Reshaping a minibinder against an LptE family protein

A phenylalanine near the start of the target's chain sits among side chains from every helix of the binder. It belongs to a greasy helix in an LptE family protein from Bacteroidota, and the rest of the site is more polar and often acidic. The binder is a three-helix, 78-residue minibinder. Structures and binding outcomes here are all computed, not measured.

Target sequence: MKRFFTAIMLLCIPVLLQNCKVNYSFTGISTDAETVSIQYFPSVAPLAPPTYSQAFTESLKDIFLQQTNIALVENNGELQFEGEIVGYNNAPVAVQGNEQAALNRLTITVNVRFTNTLNEEDNFEKRFSKFEDYESTASLKQVEDQLIEDINRQLTQDILQNAIGNW

Starting binder: SLEMIARTAEELYELYKGEMDEEMRRYAREIVRVLKLLAMVPKKGGPAENFRYLQKRLLRSMIKFYEKILENEAAAAQ

Predicted structure:
Amino acid sequence: MKRFFTAIMLLCIPVLLQNCKVNYSFTGISTDAETVSIQYFPSVAPLAPPTYSQAFTESLKDIFLQQTNIALVENNGELQFEGEIVGYNNAPVAVQGNEQAALNRLTITVNVRFTNTLNEEDNFEKRFSKFEDYESTASLKQVEDQLIEDINRQLTQDILQNAIGNW
Amino acid sequence: SLEMIARTAEELYELYKGEMDEEMRRYAREIVRVLKLLAMVPKKGGPAENFRYLQKRLLRSMIKFYEKILENEAAAAQ
Repeated sequence: MKRFFTAIMLLCIPVLLQNCKVNYSFTGISTDAETVSIQYFPSVAPLAPPTYSQAFTESLKDIFLQQTNIALVENNGELQFEGEIVGYNNAPVAVQGNEQAALNRLTITVNVRFTNTLNEEDNFEKRFSKFEDYESTASLKQVEDQLIEDINRQLTQDILQNAIGNW
Repeated sequence: SLEMIARTAEELYELYKGEMDEEMRRYAREIVRVLKLLAMVPKKGGPAENFRYLQKRLLRSMIKFYEKILENEAAAAQ
């Protein structure tokens, strides 16, 4: 493991030393907001893995970094996100037909409270729910990280579109 | 250059992931993910604050990964 860490450390040193200013073009944003704050989304879903709240919260920040030029700030952004993880459900999806493998479905539901301090008409509190199916012959532990990644991508895209997307 | 760094980091992760426990893999994937975001931000344009945020996040993830190496070595050395 130390060989891996040493290699990564050497790769990252130039990155950590850069002090760049970057002001380039933007695309597809329906808001004038320049800052966004995204609070940690705690979980009230008892079956959610302990790491899921962090993974979802970071995924929401990441889509803003990827698809907007809005600056992330810790608090009091012109756009504000908060909410909770409210559902984490893994259940069989009945597959009819003799001798067919059943599918399982992982469904994740988040409650999002969005505030646009520049335009209160954009404010909402809404639940977002997405799922992925997987072969029942696979254990959830084997595929869970990939399912979470895919579900989080769908959730965060939907949230971004509802908050600042062009309708 | 940042793109090559991110690609090389991803290749290193794929090579070594079998020697990592689950927590180490999560931190290592975070490092790769942050490097990919750092490569993207200058190209799309964006506030310098976002680049600095990602640098801090990269450093934090590297520290967390190293702390896990030390924990695992301490447990093995008993």

Each candidate alters the running best, initially the starting binder. Substituted residues are always the binder's.

Would alanine in place of Arg33, with leucine in place of Phe51, be worth keeping?

Result: No, predicted binding declines. On helix 2, Arg33 forms a salt bridge with target Asp62 and a hydrogen bond with Ser59, and alanine makes neither. Position 51, on helix 3, only grazes the target either way, so the lost arginine is the likelier cause.

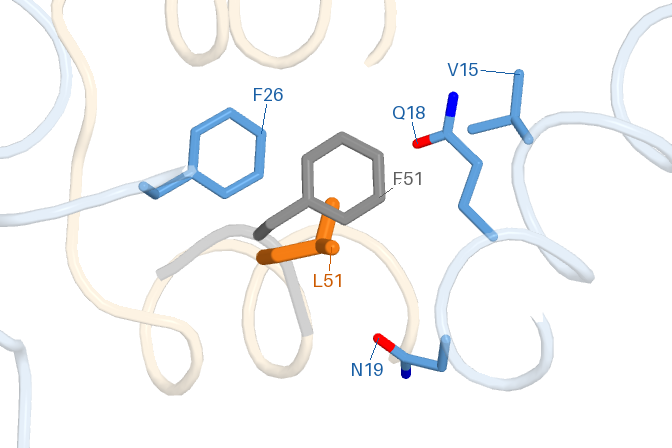
Leucine (orange) in place of Phe51 (gray), with target residues including Gln18 and Asn19 in blue. Only one of the repeated predictions is pictured each time, with dashes for its possible hydrogen bonds; the text goes by what most predictions agree on, which may be fewer bonds.

What is the net effect of serine in place of Pro47?

Result: A net loss in predicted binding. This loop proline rests against target Asn69 and Ala71, whereas serine just brushes Ala71. The ring probably supplies both packing surface and a stiffer loop.

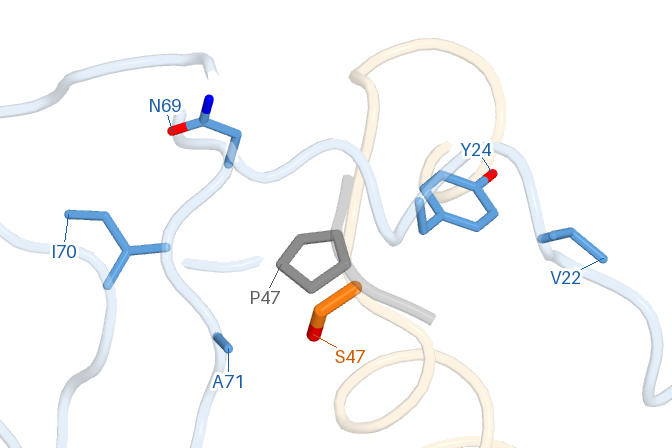
Serine in place of Pro47, with target Asn69, Ile70 and Ala71.

What does lysine in place of Arg26 do to affinity?

Result: It lowers predicted affinity. From helix 2, arginine lies against target Thr51 and pairs with Asp145. Lysine keeps the charge but holds neither contact, suggesting that positive charge alone is not enough here.

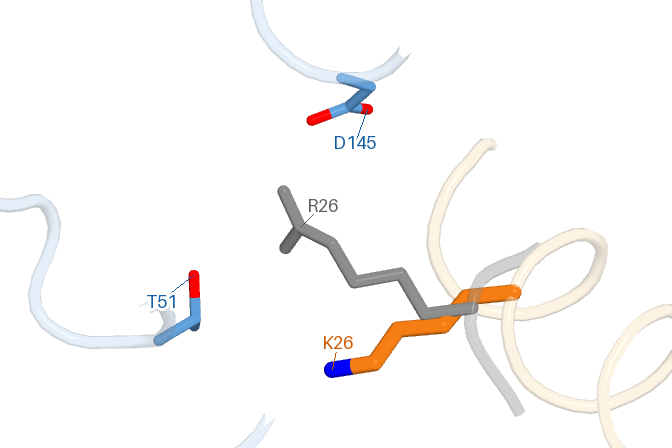
Lysine in place of Arg26, with target Thr51 and Asp145.

Does lysine in place of Glu19, with glutamate in place of Ala48, enhance binding?

Result: Yes, modelled binding improves, and both substitutions join the running best. The contacts do not explain why. Position 19, on helix 1, loosens against target Met1, while position 48, on helix 3, still only skims target Cys20.

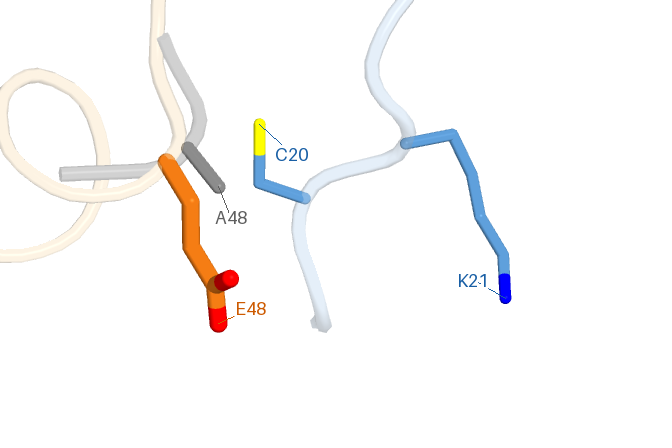
Glutamate in place of Ala48, with target Cys20 and Lys21.

How do arginine in place of Lys44 and serine in place of Pro47 affect the bound state?

Result: It is predicted to be destabilised. On helix 2, Lys44 hydrogen-bonds to target Asn69 and the backbone of Leu65 and Thr68; arginine bonds to the backbone of Gln66 and Gln67 instead. Serine again gives up proline's packing. Since it was unfavourable alone, arginine's share is uncertain.

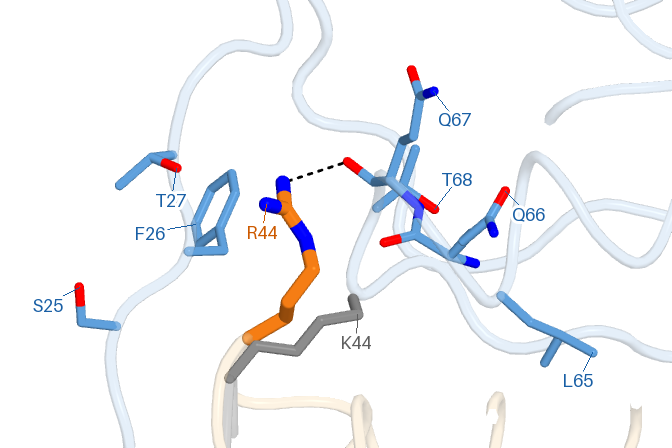
Arginine in place of Lys44, with target Leu65, Gln66, Gln67 and Thr68.

Were the binder to carry phenylalanine in place of Ile5, how would it fare?

Result: Predicted binding is about level with the running best, which stays. This helix 1 isoleucine already covers target Leu11 and Val15. The ring also reaches Pro14, but the extra hydrophobic contact brings no evident benefit.

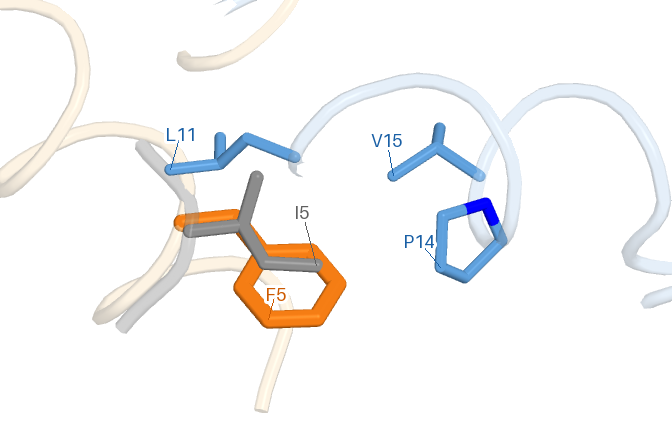
Phenylalanine in place of Ile5, with target Leu11, Pro14 and Val15.

Would phenylalanine in place of Arg26 be worth keeping?

Result: Yes, predicted binding improves greatly, and it is carried forward. In the running best, arginine only grazes target Thr51 and Asp145. Phenylalanine settles against target Thr51, Gln54 and Ala55, suggesting that this helical patch suits a broad nonpolar face. Nearby, binder Arg25 gains a salt bridge to target Asp145, while binder Glu22 leaves that acid's vicinity and hydrogen-bonds to target Thr51.

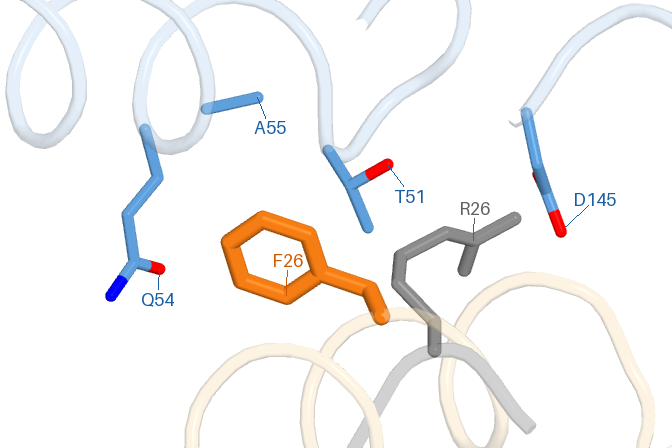
Phenylalanine in place of Arg26, with target Thr51, Gln54, Ala55 and Asp145.

What is the net effect of arginine in place of Phe26 and aspartate in place of Glu30?

Result: A large loss in computed binding. Of the ring's target partners, arginine retains only Thr51, and the neighbouring salt bridges to target Asp145 and Glu149 disappear. Position 30 remains an acid beside target Glu58. Undoing the previous gain probably explains much of the drop, though aspartate may contribute.

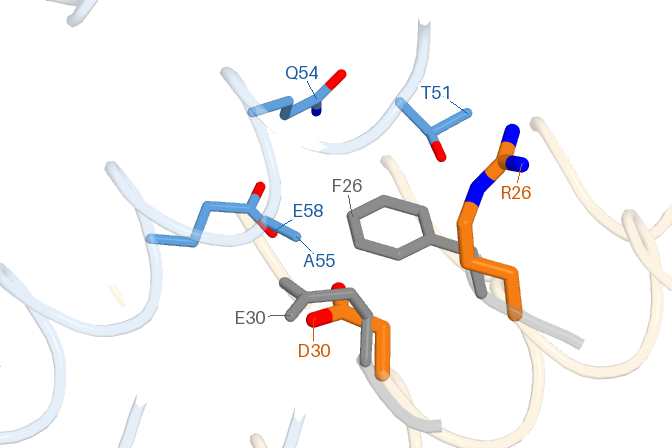
Arginine in place of Phe26 and aspartate in place of Glu30, with target Thr51, Gln54, Ala55 and Glu58.

What do phenylalanine in place of Asn50, isoleucine in place of Met62 and valine in place of Phe65 do to affinity?

Result: They sharply lower predicted affinity, and the binder can no longer be placed reliably. All lie on helix 3. Beforehand, Asn50 hydrogen-bonds to the target backbone at Ile70 and Leu72, which a phenylalanine side chain cannot do. Met62 meets target Met9 and Cys12, and Phe65 covers target Met1, Phe4 and Phe5. Disturbing any of these could be responsible.

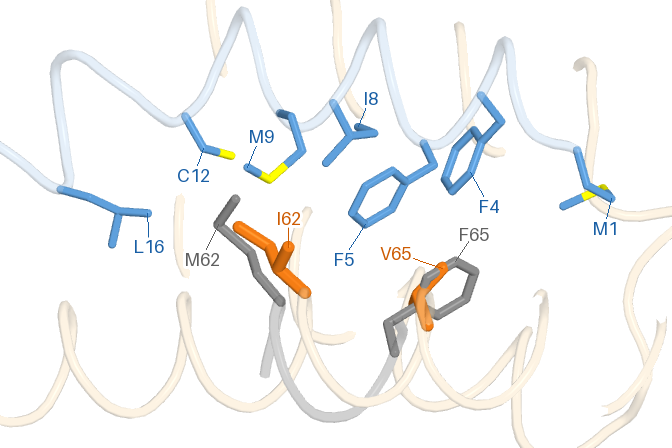
Isoleucine in place of Met62 and valine in place of Phe65, with target Met1, Phe4, Phe5, Met9 and Cys12.

Does combining isoleucine in place of Met20, histidine in place of Glu30 and lysine in place of Arg33 enhance binding?

Result: No, it greatly reduces modelled binding. Local contacts explain little: loop position 20 still meets target Met1 and Phe4, lysine still pairs with target Asp62, and histidine removes a negative charge beside target Glu58. The cost may be indirect, as binder Glu22 and Arg25 lose their bonds to target Thr51 and Asp145.

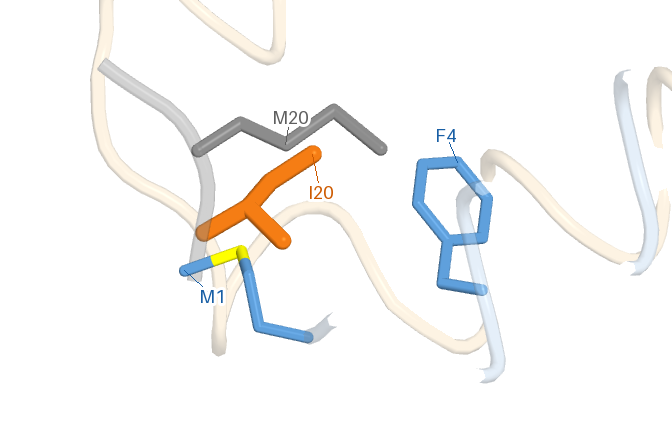
Isoleucine in place of Met20, with target Met1 and Phe4 and the old binder overlaid on the new pose.

How do valine in place of Ile5, serine in place of Arg25 and leucine in place of Arg60 affect the bound state?

Result: It is strongly destabilised in the prediction. The shorter valine keeps target Leu11 but misses Val15, serine cannot form the salt bridge to target Asp145, and leucine loses a faint contact with target Gln54. The salt bridge is a plausible cause, but is not tested alone.

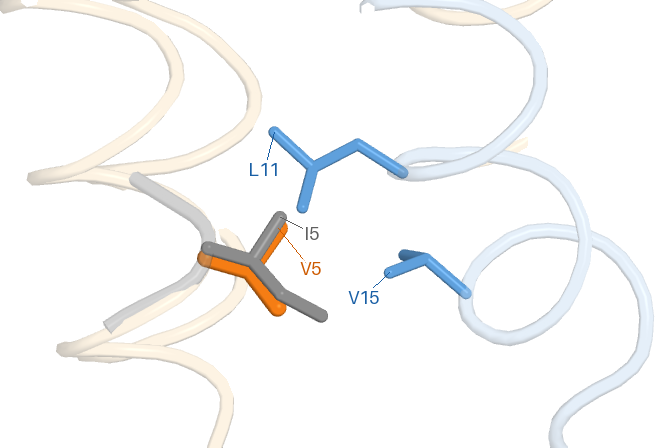
Valine in place of Ile5, with target Leu11 and Val15.

How would the binder fare with asparagine in place of Glu22, alanine in place of Phe26 and glutamine in place of Glu49?

Result: It is expected to bind far worse than the running best. Positions 22 and 26 let go of the patch around target Thr51, and nearby salt bridges vanish, although Gln49 rests more fully on target Ala71. Alanine's methyl group is probably too small to stand in for the ring.

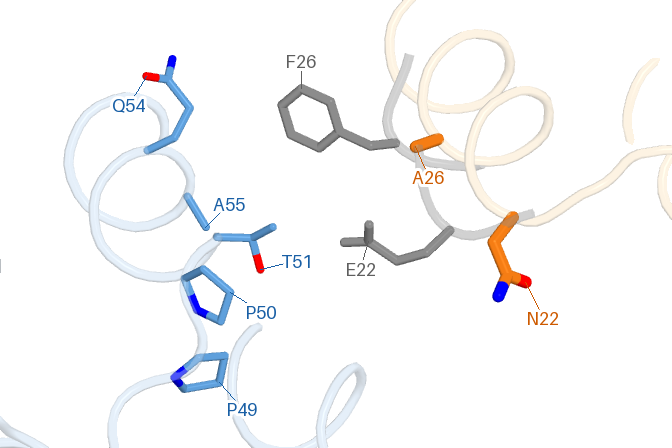
Alanine in place of Phe26 and asparagine in place of Glu22, with target Thr51, Gln54 and Ala55.

Would serine in place of Val34, glutamate in place of Arg52 and glutamate in place of Ile69 be worth keeping?

Result: Yes, predicted binding improves, and all three enter the running best. Positions 34 and 52 make no lasting target contact before or after. On helix 3, Glu69 stays against target Met1 and trades packing with Lys2 and Phe5 for a hydrogen bond to the Lys2 backbone. Binder Tyr53 also gains a hydrogen bond to target Lys61. These bonds may help, but no single substitution can be credited.

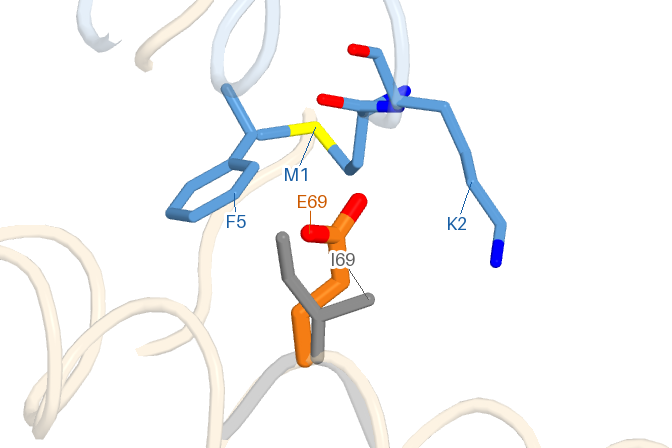
Glutamate in place of Ile69, with target Met1, Lys2 and Phe5.

What is the net effect of aspartate in place of Arg60 and valine in place of Tyr66?

Result: Essentially none on predicted binding, so neither is kept. Position 60 loses the salt bridge it now makes from helix 3 to target Glu58. Valine retains tyrosine's contact with target Phe5 and adds Met9. The effects may cancel, or both may be small.

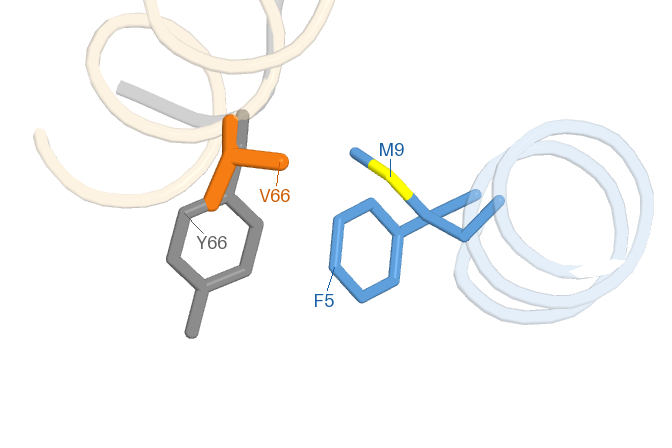
Valine in place of Tyr66, with target Phe5 and Met9.

What does proline in place of Tyr13 do to affinity?

Result: It lowers computed affinity. Tyrosine only brushes target Phe4 and Asp145, so little is lost directly. Proline, however, lacks the backbone hydrogen a helix needs and may distort helix 1. Consistent with that, binder Ile5, Leu12 and Tyr16 lose contact with target Val15, Ala7 and Arg3, respectively.

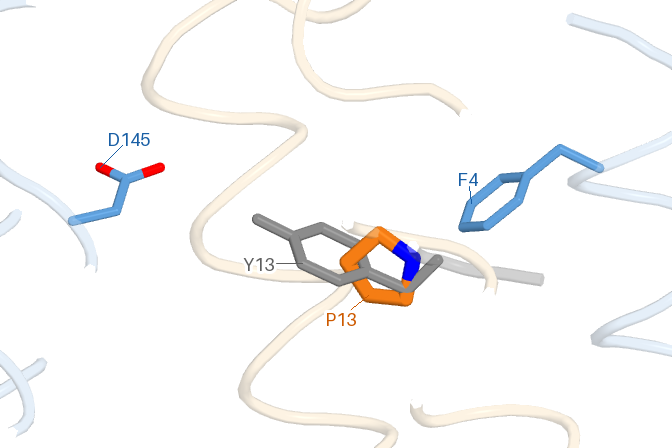
Proline in place of Tyr13, with target Phe4 and Asp145.

Does glutamate in place of Arg25, with glycine in place of Leu37, enhance binding?

Result: No, it reduces predicted binding. Glutamate turns a salt bridge with target Asp145 into a meeting of like charges. Glycine removes the side chain lying against target Asp62 and Gln66, and may loosen helix 2. Either could account for the decline.

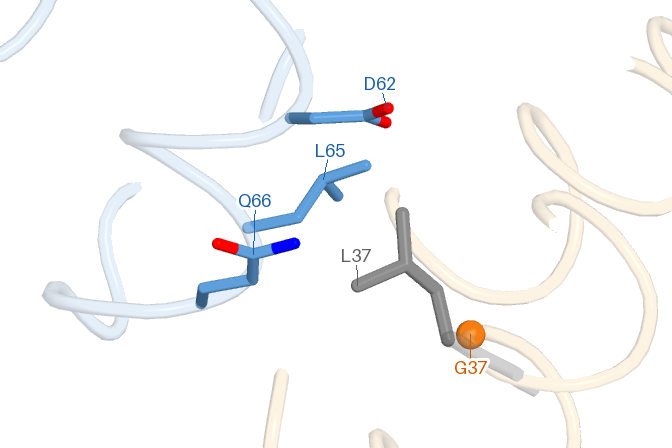
Glycine in place of Leu37, with target Asp62, Leu65 and Gln66.

The overall best design carries Lys19, Phe26, Ser34, Glu48, Glu52 and Glu69. It is predicted to bind far better than the starting binder, with a confidently modelled interface.

Final binder: SLEMIARTAEELYELYKGKMDEEMRFYAREIVRSLKLLAMVPKKGGPEENFEYLQKRLLRSMIKFYEKELENEAAAAQ

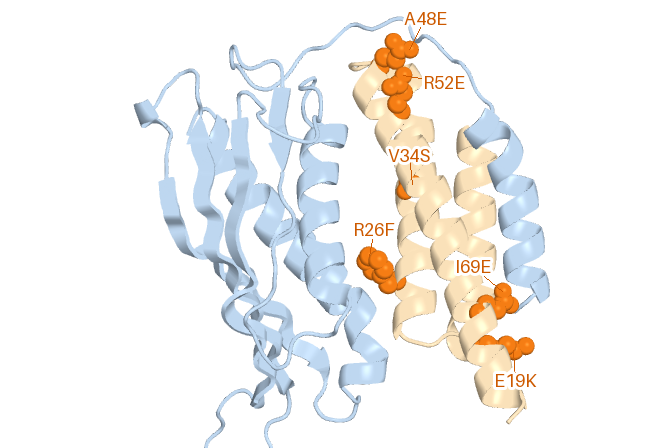
The final complex, with the target pale blue, the binder pale orange and side chains that differ from the start as orange spheres.

The predictions most clearly favour phenylalanine at binder position 26, against target Thr51, Gln54 and Ala55. Around it, the favoured designs keep a hydrogen-bonding Glu22 and arginines at 25, 29, 33 and 57, facing the target's acidic Asp145, Glu149, Asp62 and Glu58.

They also cover the target's greasy helix with hydrophobic binder residues such as Ile5, Met20, Met62 and Phe65, and meet its loop with Pro47 for packing and Asn50 for backbone hydrogen bonds. Support for Met20, Asn50, Met62 and Phe65 comes only from combined substitutions, as does that for glutamate at 69.

The predictions disfavour lysine or arginine at binder position 26, serine at 47 and proline at 13. Less directly, they argue against removing the positive charge at 25 or 33, or stripping the side chain from 37.